Interviewer: What is the target, and where does the binder sit?

Designer: It is an Imm33-like domain-containing protein from Clostridium, possibly just one domain of it. The binder, a nanobody, is modelled against strands and loops that mix acidic, aromatic and aliphatic residues. All structures and outcomes here are predictions, and real binding may differ.

Interviewer: The target sequence is: MWVQLEQGILLNKLNLDGEMISFQDKIICTKGVLELDNIYLERNKQHEKGDSGWYIGPVDESIANNELEAYYAYQLIKIRPSIIQTLALPSGYMAIFNKDKVVAILDDNDIDI

The starting nanobody is: QVQLAESGGGLVQAGGSLRLSCAASGRTSSLRNMGWFRQAPGKERDFVAGIHLRLGTTYYADSVKGRFTITRDNYKNTLYLQMDSLKPEDTAVYYCKGESIYGLTTERINVWGQGTLVTVSS

Predicted complex (target, then binder):
């Protein structure tokens, strides 16, 4: 309920229709990312049932063999509720956070909106 | 269906410089990250440098920090590694790596080039 209101506020501000996820959809995270201040969320275009398409990574990311973890969306909402507002952004979108604040949103063409 | 092809390896004297290239072809839009790894004889493949393709942020192993620079030409789909102040211990086969992540798996999908040999003589 209030999750959908938070998402709706952002989507209306950006004039977007949005792409809803289920609380039981999975989100892929780099291990340890949820404890970092500066993170990004990127939504893949290809995702199947039970997969939100969302990946969460550190802005200062190393690509050397980092472990990944899968969370249900309801688990992440408990751990880091500030990301809720961005989870209905369309596929291909990216959101960048500093702590609990959205500092940038990129559309599927990498344009800051 | 991503293919990576390295070039630019060779023999160079200690203190010298070399620039490696990695040309990416095929479905390159599926790549999230790219990087360079190296493998010396009898050793495991070690991380050297990486870049996030959308964000442009770069990362380096401590052993090369300040000496190596990773860059990318988005227009040409080419990844570069500028290697300065080379040492004999930098001698290795250097590999280009591309990484994709599919949402339901916690395994990375890795694509590797064939490698290019760098020999640093003392």
């Amino acid at each position: 309920m209030w999750v959908q209101l938070e998402q709706g506020i952002l989507l209306n501000k950006l004039n977007l229709d949005g792409e809803m996820i289920s609380f039981q959809d999975k989100i892929i995270c780099t291990k340890g990312v949820l404890e970092l201040d500066n993170i990004y969320l990127e939504r893949n275009k290809q995702h199947e049932k039970g997969d939100s398409g969302w990946y969460i990574g550190p802005v200062d990311e190393s690509i050397a063999n980092n472990e990944l973890e899968a969370y249900y969306a309801y688990q992440l909402i408990k751990i880091r509720p500030s990301i809720i507002q961005t989870l209905a952004l369309p596929s291909g979108y990216m959101a960048i956070f500093n702590k609990d604040k959205v500092v940038a949103i990129l559309d599927d063409n990498d344009i800051d909106i | 269906q991503v293919q990576l092809a390295e070039s630019g390896g060779g023999l160079v004297q200690a203190g010298g410089s070399l620039r490696l290239s990695c040309a990416a072809s095929g479905r390159t839009s599926s790549l999230r990250n790219m990087g360079w790894f190296r493998q010396a004889p009898g050793k495991e493949r070690d991380f050297v440098a990486g870049i996030h393709l959308r964000l442009g942020t770069t990362y380096y192993a401590d052993s090369v920090k300040g000496r190596f620079t990773i860059t990318r030409d988005n227009y040409k789909n080419t990844l570069y590694l500028q290697m300065d102040s080379l040492k004999p211990e930098d001698t290795a086969v250097y590999y280009c790596k591309g990484e994709s992540i599919y949402g339901l798996t916690t395994e990375r999908i890795n694509v590797w080039g064939q490698g290019t040999l760098v020999t640093v003589s003392s």

Numbering is sequential along each chain, with no antibody scheme. What does R54D do in CDR2?

Designer: Computed binding goes down sharply. The binder's Arg54 forms salt bridges with target Glu42 and Asp110 and hydrogen bonds to the backbone of Gly92 and Asp107. Aspartate would probably repel those acids, though the variant cannot be placed reliably.

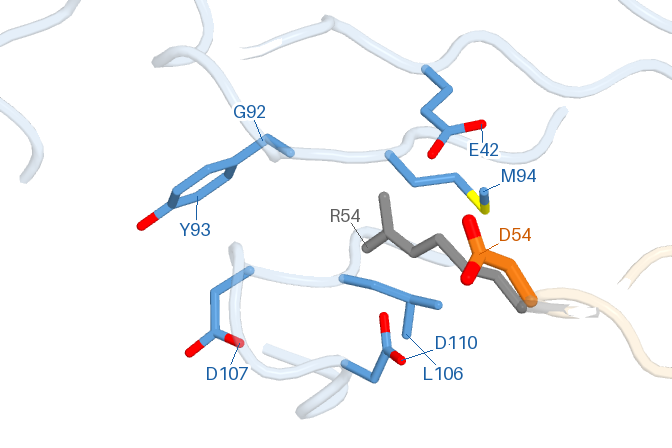
R54D overlaid on the parent's pose, with the old side chain gray, the new one orange, and target residues including Glu42 and Asp110 blue. Throughout, dashed lines are the polar contacts of just the one model drawn; a bond that most other predictions lack is treated as absent in the text.

Interviewer: And N33A, in CDR1?

Designer: Computed binding holds about level. Asn33 only grazes target Glu61, and alanine makes no lasting contact, so there seems little to lose. The starting design remains the parent.

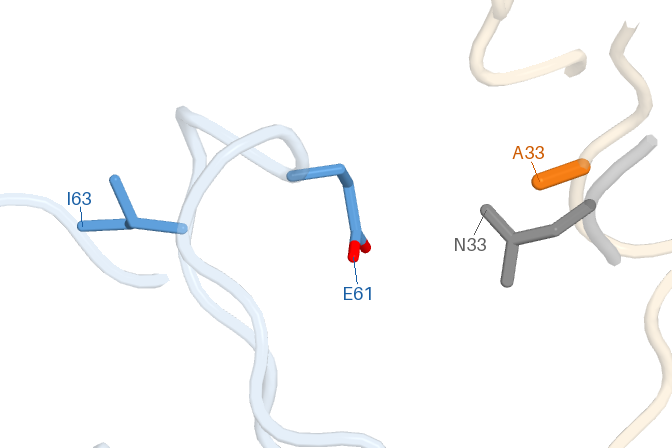
N33A beside target Glu61 and Ile63.

Interviewer: What about N33L?

Designer: Computed binding goes up, making this the parent. Leucine rests against target Glu61, probably filling the space better. The binder's Arg32 also switches partners, trading bonds with target Glu42 and Asn44 for a hydrogen bond to Tyr40 and a salt bridge with Glu61.

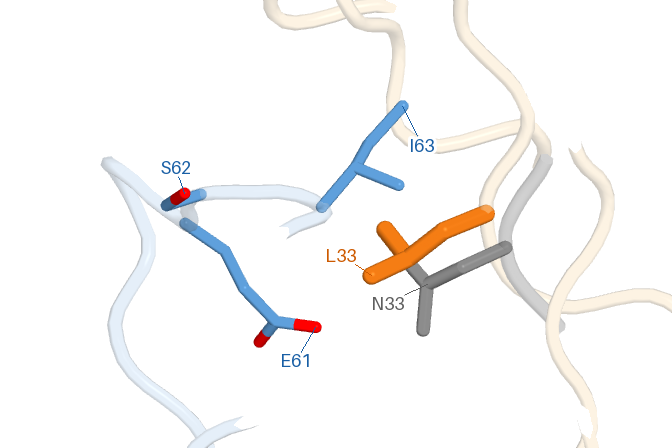
N33L with target Glu61, Ser62 and Ile63.

Interviewer: How does R32W/R54Y/I101L fare, across all three CDRs?

Designer: It is computed to be strongly unfavorable, and its placement is uncertain. In the parent, both arginines pair with target acids, while Ile101 lies against target Tyr55 and Leu68. Losing the positive charges is a plausible cause, but no change is isolated.

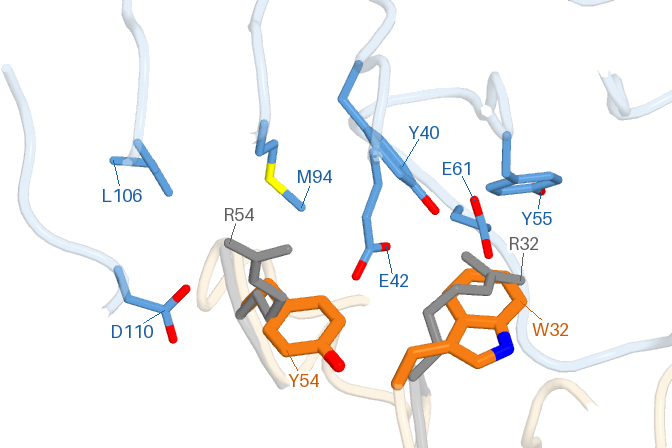
R54Y and R32W overlaid on the parent's pose, near target Glu42, Glu61 and Asp110.

Interviewer: And E107T, in CDR3?

Designer: Computed binding hardly moves, and the parent stays. Either side chain merely brushes target Leu68.

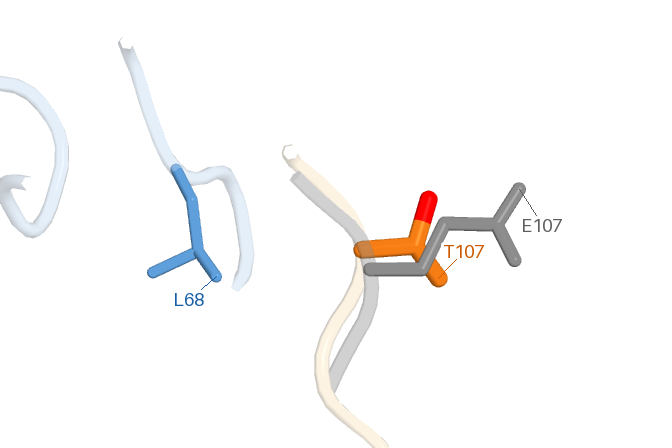
E107T near target Leu68.

Interviewer: What happens with Y59N, in CDR2?

Designer: The change is computed to be favorable and is kept. Tyrosine leans on target Glu61 and Ser62; the smaller asparagine still meets Ser62 and hydrogen-bonds to the Glu61 backbone. The binder's framework residues Phe37 and Phe47 now reach target Ala64, and its Glu99 reaches target Ile63, suggesting a closer fit to that loop.

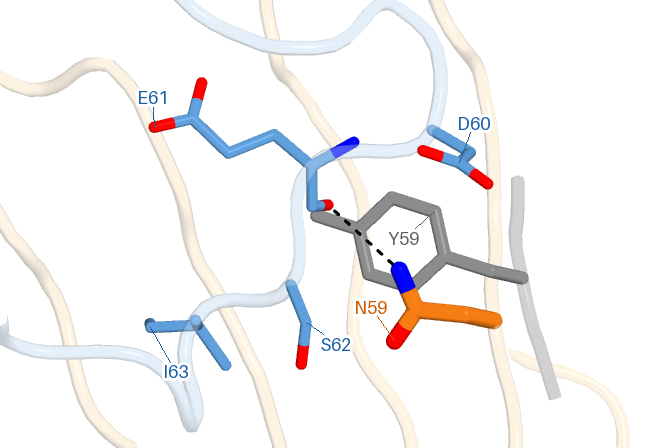
Y59N along target Asp60 to Ile63.

Interviewer: What about N59Y/Y102P/R108P, spanning CDR2 and CDR3?

Designer: Computed binding goes down, so the parent stands. The binder's Arg108 bonds with target Tyr55, Glu61 and the Asn65 backbone, whereas Pro108 finds no stable partner here. Position 102 has none either way, and Tyr59 lies along target Asp60 to Ser62. This variant alone cannot separate the effects.

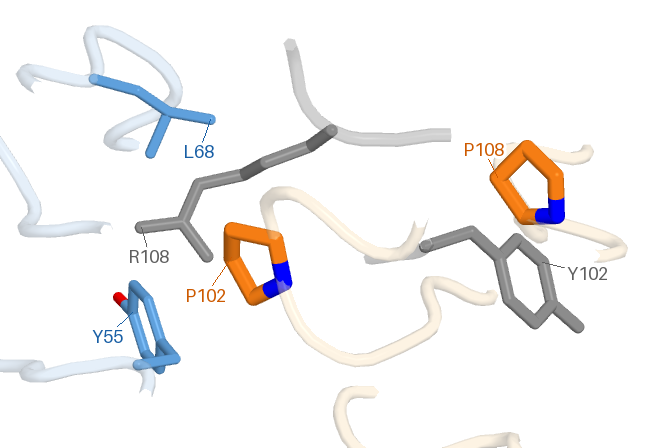
R108P and Y102P near target Tyr55 and Leu68, with the parent overlaid on the new pose.

Interviewer: And R32K/L104T/N110D, in CDR1 and CDR3?

Designer: Together they are computed to be about neutral and are not kept. Lys32 stays against target Tyr55 but pairs with Glu42 instead of Glu61. Thr104 gives up leucine's contacts with target Lys26 and Asp51, and binder position 110 loses a glancing touch on target Asn66.

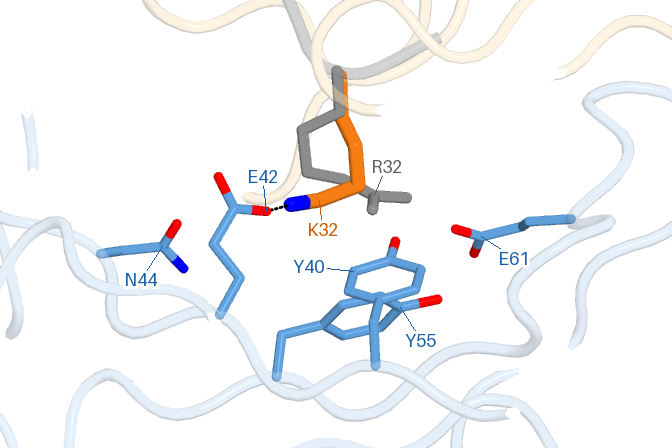
R32K among target Tyr40, Glu42, Tyr55 and Glu61.

Interviewer: What does L33E do?

Designer: It sends computed binding far down. Leu33 sits against target Glu61 and Ile63; glutamate loses Ile63 and brings a negative charge close to Glu61, probably repelling it. The binder's Asn59 and Arg108 also lose their bonds to Glu61.

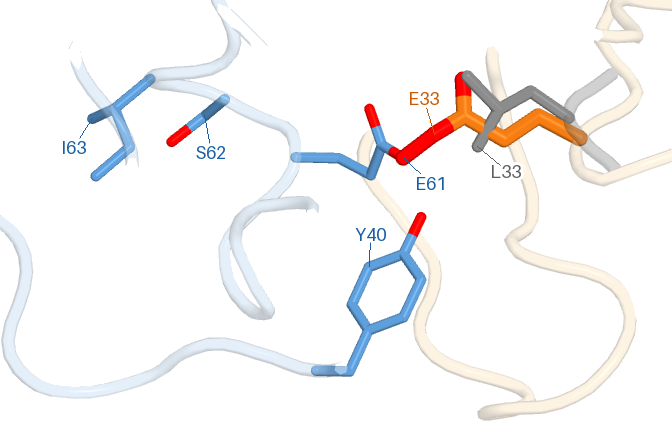
L33E beside target Tyr40, Glu61 and Ile63.

Interviewer: And L33N?

Designer: This reversion is computed to be very unfavorable. Asparagine still meets target Glu61 but not Ile63, which the binder's Phe37 also loses. The binder's Arg32 gives up its bonds to target Tyr40 and Glu61. Leucine stays, apparently supporting both the hydrophobic cluster and its neighbor.

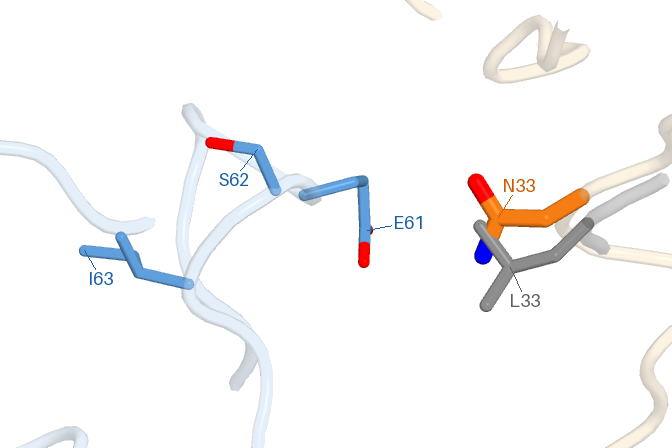
L33N with target Glu61, Ser62 and Ile63.

Interviewer: How about L55R, in CDR2?

Designer: Computed binding goes down steeply. Leu55 nestles among target Tyr40, Val59, Met94 and Ile96. Arginine adds a hydrogen bond to the Val59 backbone but loses Ile96, and binder contacts with target Ile63 and Ala64 fall away. A long, charged side chain seems ill suited to this hydrophobic patch.

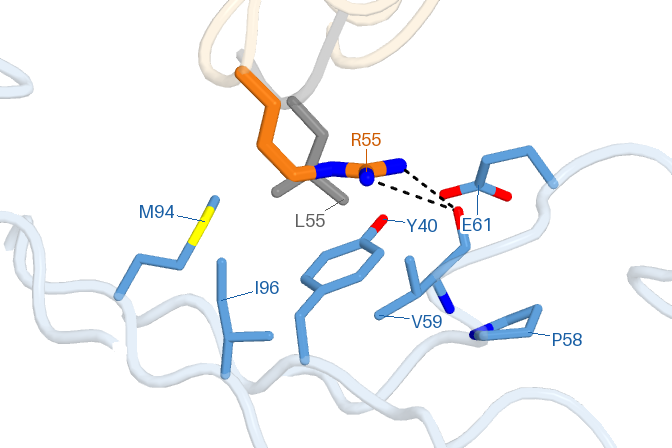
L55R among target Tyr40, Val59, Met94 and Ile96.

Interviewer: What comes of T58L/R108P/N110T, in CDR2 and CDR3?

Designer: Computed binding goes up, and this variant becomes the parent. Pro108 gives up arginine's polar bonds but stays against target Asn66 and Leu68. Neither Leu58 nor Thr110 holds a contact. The binder's Arg32 gains a hydrogen bond to target Tyr55, while its Asn59 loses one to target Glu61. These contacts don't clearly explain the gain, and no single change can take credit.

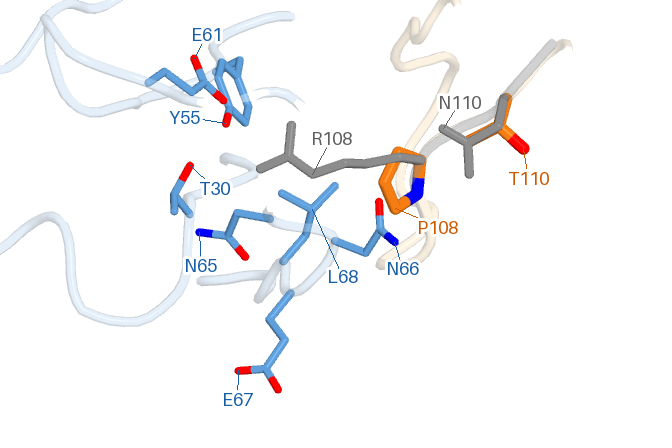
R108P and N110T near target Tyr55, Glu61, Asn66 and Leu68.

Interviewer: And R54G?

Designer: It is computed to be highly unfavorable. Without a side chain, the salt bridges to target Glu42 and Asp110 vanish, along with the hydrogen bonds to the target backbone. Glycine only skims target Leu106 and Asp110.

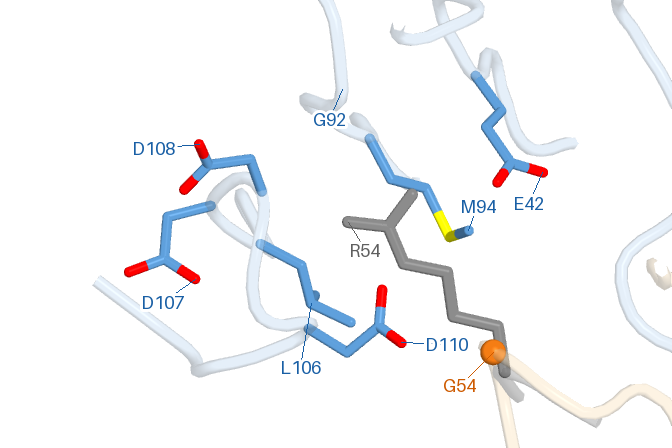
R54G with target Glu42, Leu106 and Asp110.

Interviewer: What does N59Y do by itself?

Designer: Computed binding goes down a long way. Asn59 touches just target Ser62, while tyrosine spreads over Asp60 to Ser62 and hydrogen-bonds to the Val59 backbone. However, the binder's Leu55 and Thr57 both lose hold of target Val59. The ring may win its contacts at its neighbors' expense.

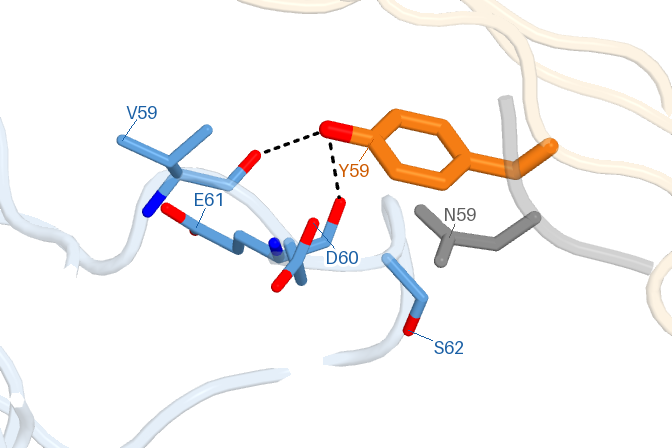
N59Y along target Val59 to Ser62.

Interviewer: How does L55W fare?

Designer: This change is computed to be strongly unfavorable. Tryptophan keeps leucine's contacts with target Tyr40, Val59 and Met94 but misses Ile96, and the binder's Thr57 no longer rests against Val59. It is probably too bulky for the patch.

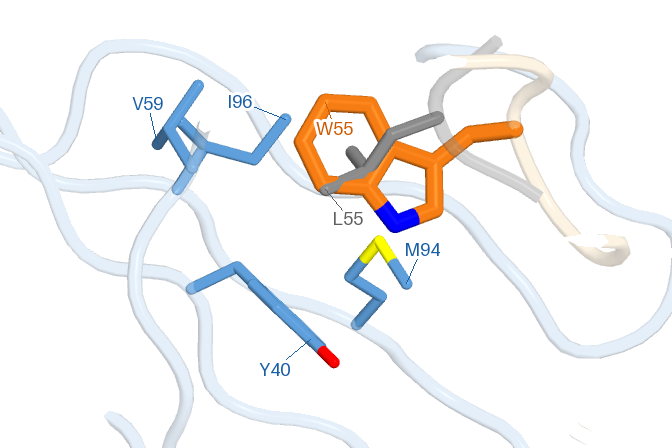
L55W among target Tyr40, Val59, Met94 and Ile96.

Interviewer: And Y102K, in CDR3?

Designer: Computed binding is essentially unchanged, so Tyr102 stays. Neither residue engages the target consistently.

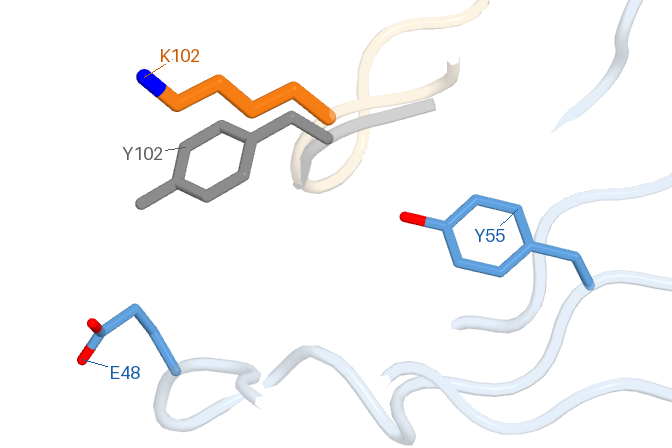
Y102K with target Glu48 and Tyr55.

Interviewer: What about T106S, in the same loop?

Designer: It makes little difference to computed binding and is not adopted. Threonine's packing against target Leu68 and Glu69 gives way to a hydrogen bond between the Ser106 and Leu68 backbones, perhaps an even trade.

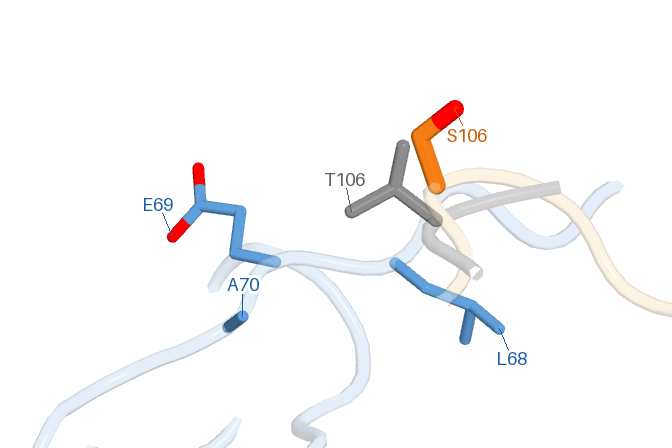
T106S beside target Leu68, Glu69 and Ala70.

Interviewer: And L55I?

Designer: The swap is computed to be roughly neutral, and leucine stays. Isoleucine keeps target Tyr40, Val59 and Met94 while losing Ile96. Arginine and tryptophan lose Ile96 too, so their penalties more likely come from size or charge than from that missing contact.

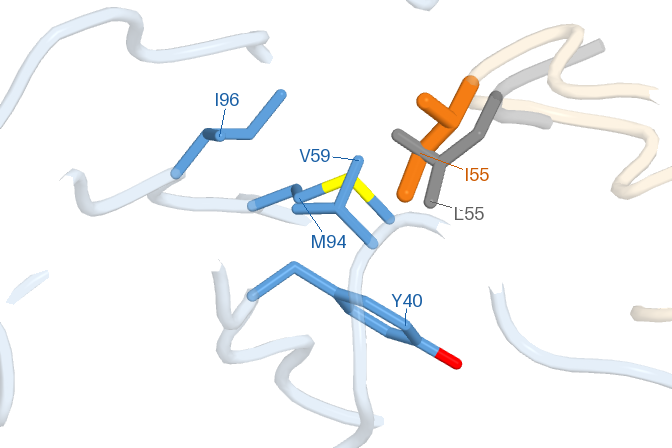
L55I against target Tyr40, Val59, Met94 and Ile96.

Interviewer: What does R54S do?

Designer: Computed binding goes down. Serine hydrogen-bonds to target Asp110, which may be why it costs less than glycine, but it lacks arginine's salt bridges and its reach to the target backbone.

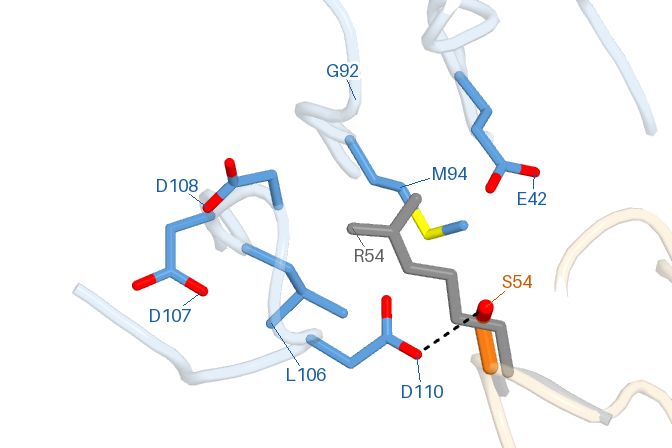
R54S near target Glu42, Gly92, Asp107 and Asp110.

Interviewer: Which design is best overall?

Designer: The one carrying N33L/T58L/Y59N/R108P/N110T. Its computed binding is far above the starting design's, and its interface is predicted with confidence.

Its sequence is: QVQLAESGGGLVQAGGSLRLSCAASGRTSSLRLMGWFRQAPGKERDFVAGIHLRLGTLNYADSVKGRFTITRDNYKNTLYLQMDSLKPEDTAVYYCKGESIYGLTTEPITVWGQGTLVTVSS

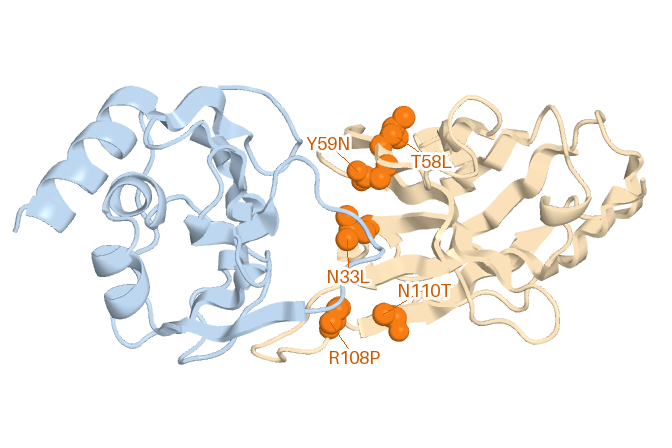
The final complex, with the target pale blue, the binder pale orange, and side chains that differ from the start as orange spheres.

Interviewer: So what does this target want from a binder?

Designer: The predictions favor arginine at binder position 54, bridging target Glu42 and Asp110, and a medium aliphatic residue at 55, leucine or isoleucine, against target Tyr40, Val59 and Met94. Along the target's Glu61 to Ala64 loop, they favor leucine at binder position 33 and asparagine over tyrosine at 59, with framework Phe37 and Phe47 against target Ile63.

Binder position 32 pairs with a target acid as either arginine or lysine. In CDR3, Ile101, Thr106 and Pro108 gather around target Leu68, though the proline is favored only as part of a combination. Binder positions 102, 106 and 107 tolerate the single changes tried.

The predictions argue against acidic residues at binder positions 33 and 54, a short side chain at 54, and charge or extra bulk at 55. They also disfavor tyrosine at 59, even where it touches more of the target.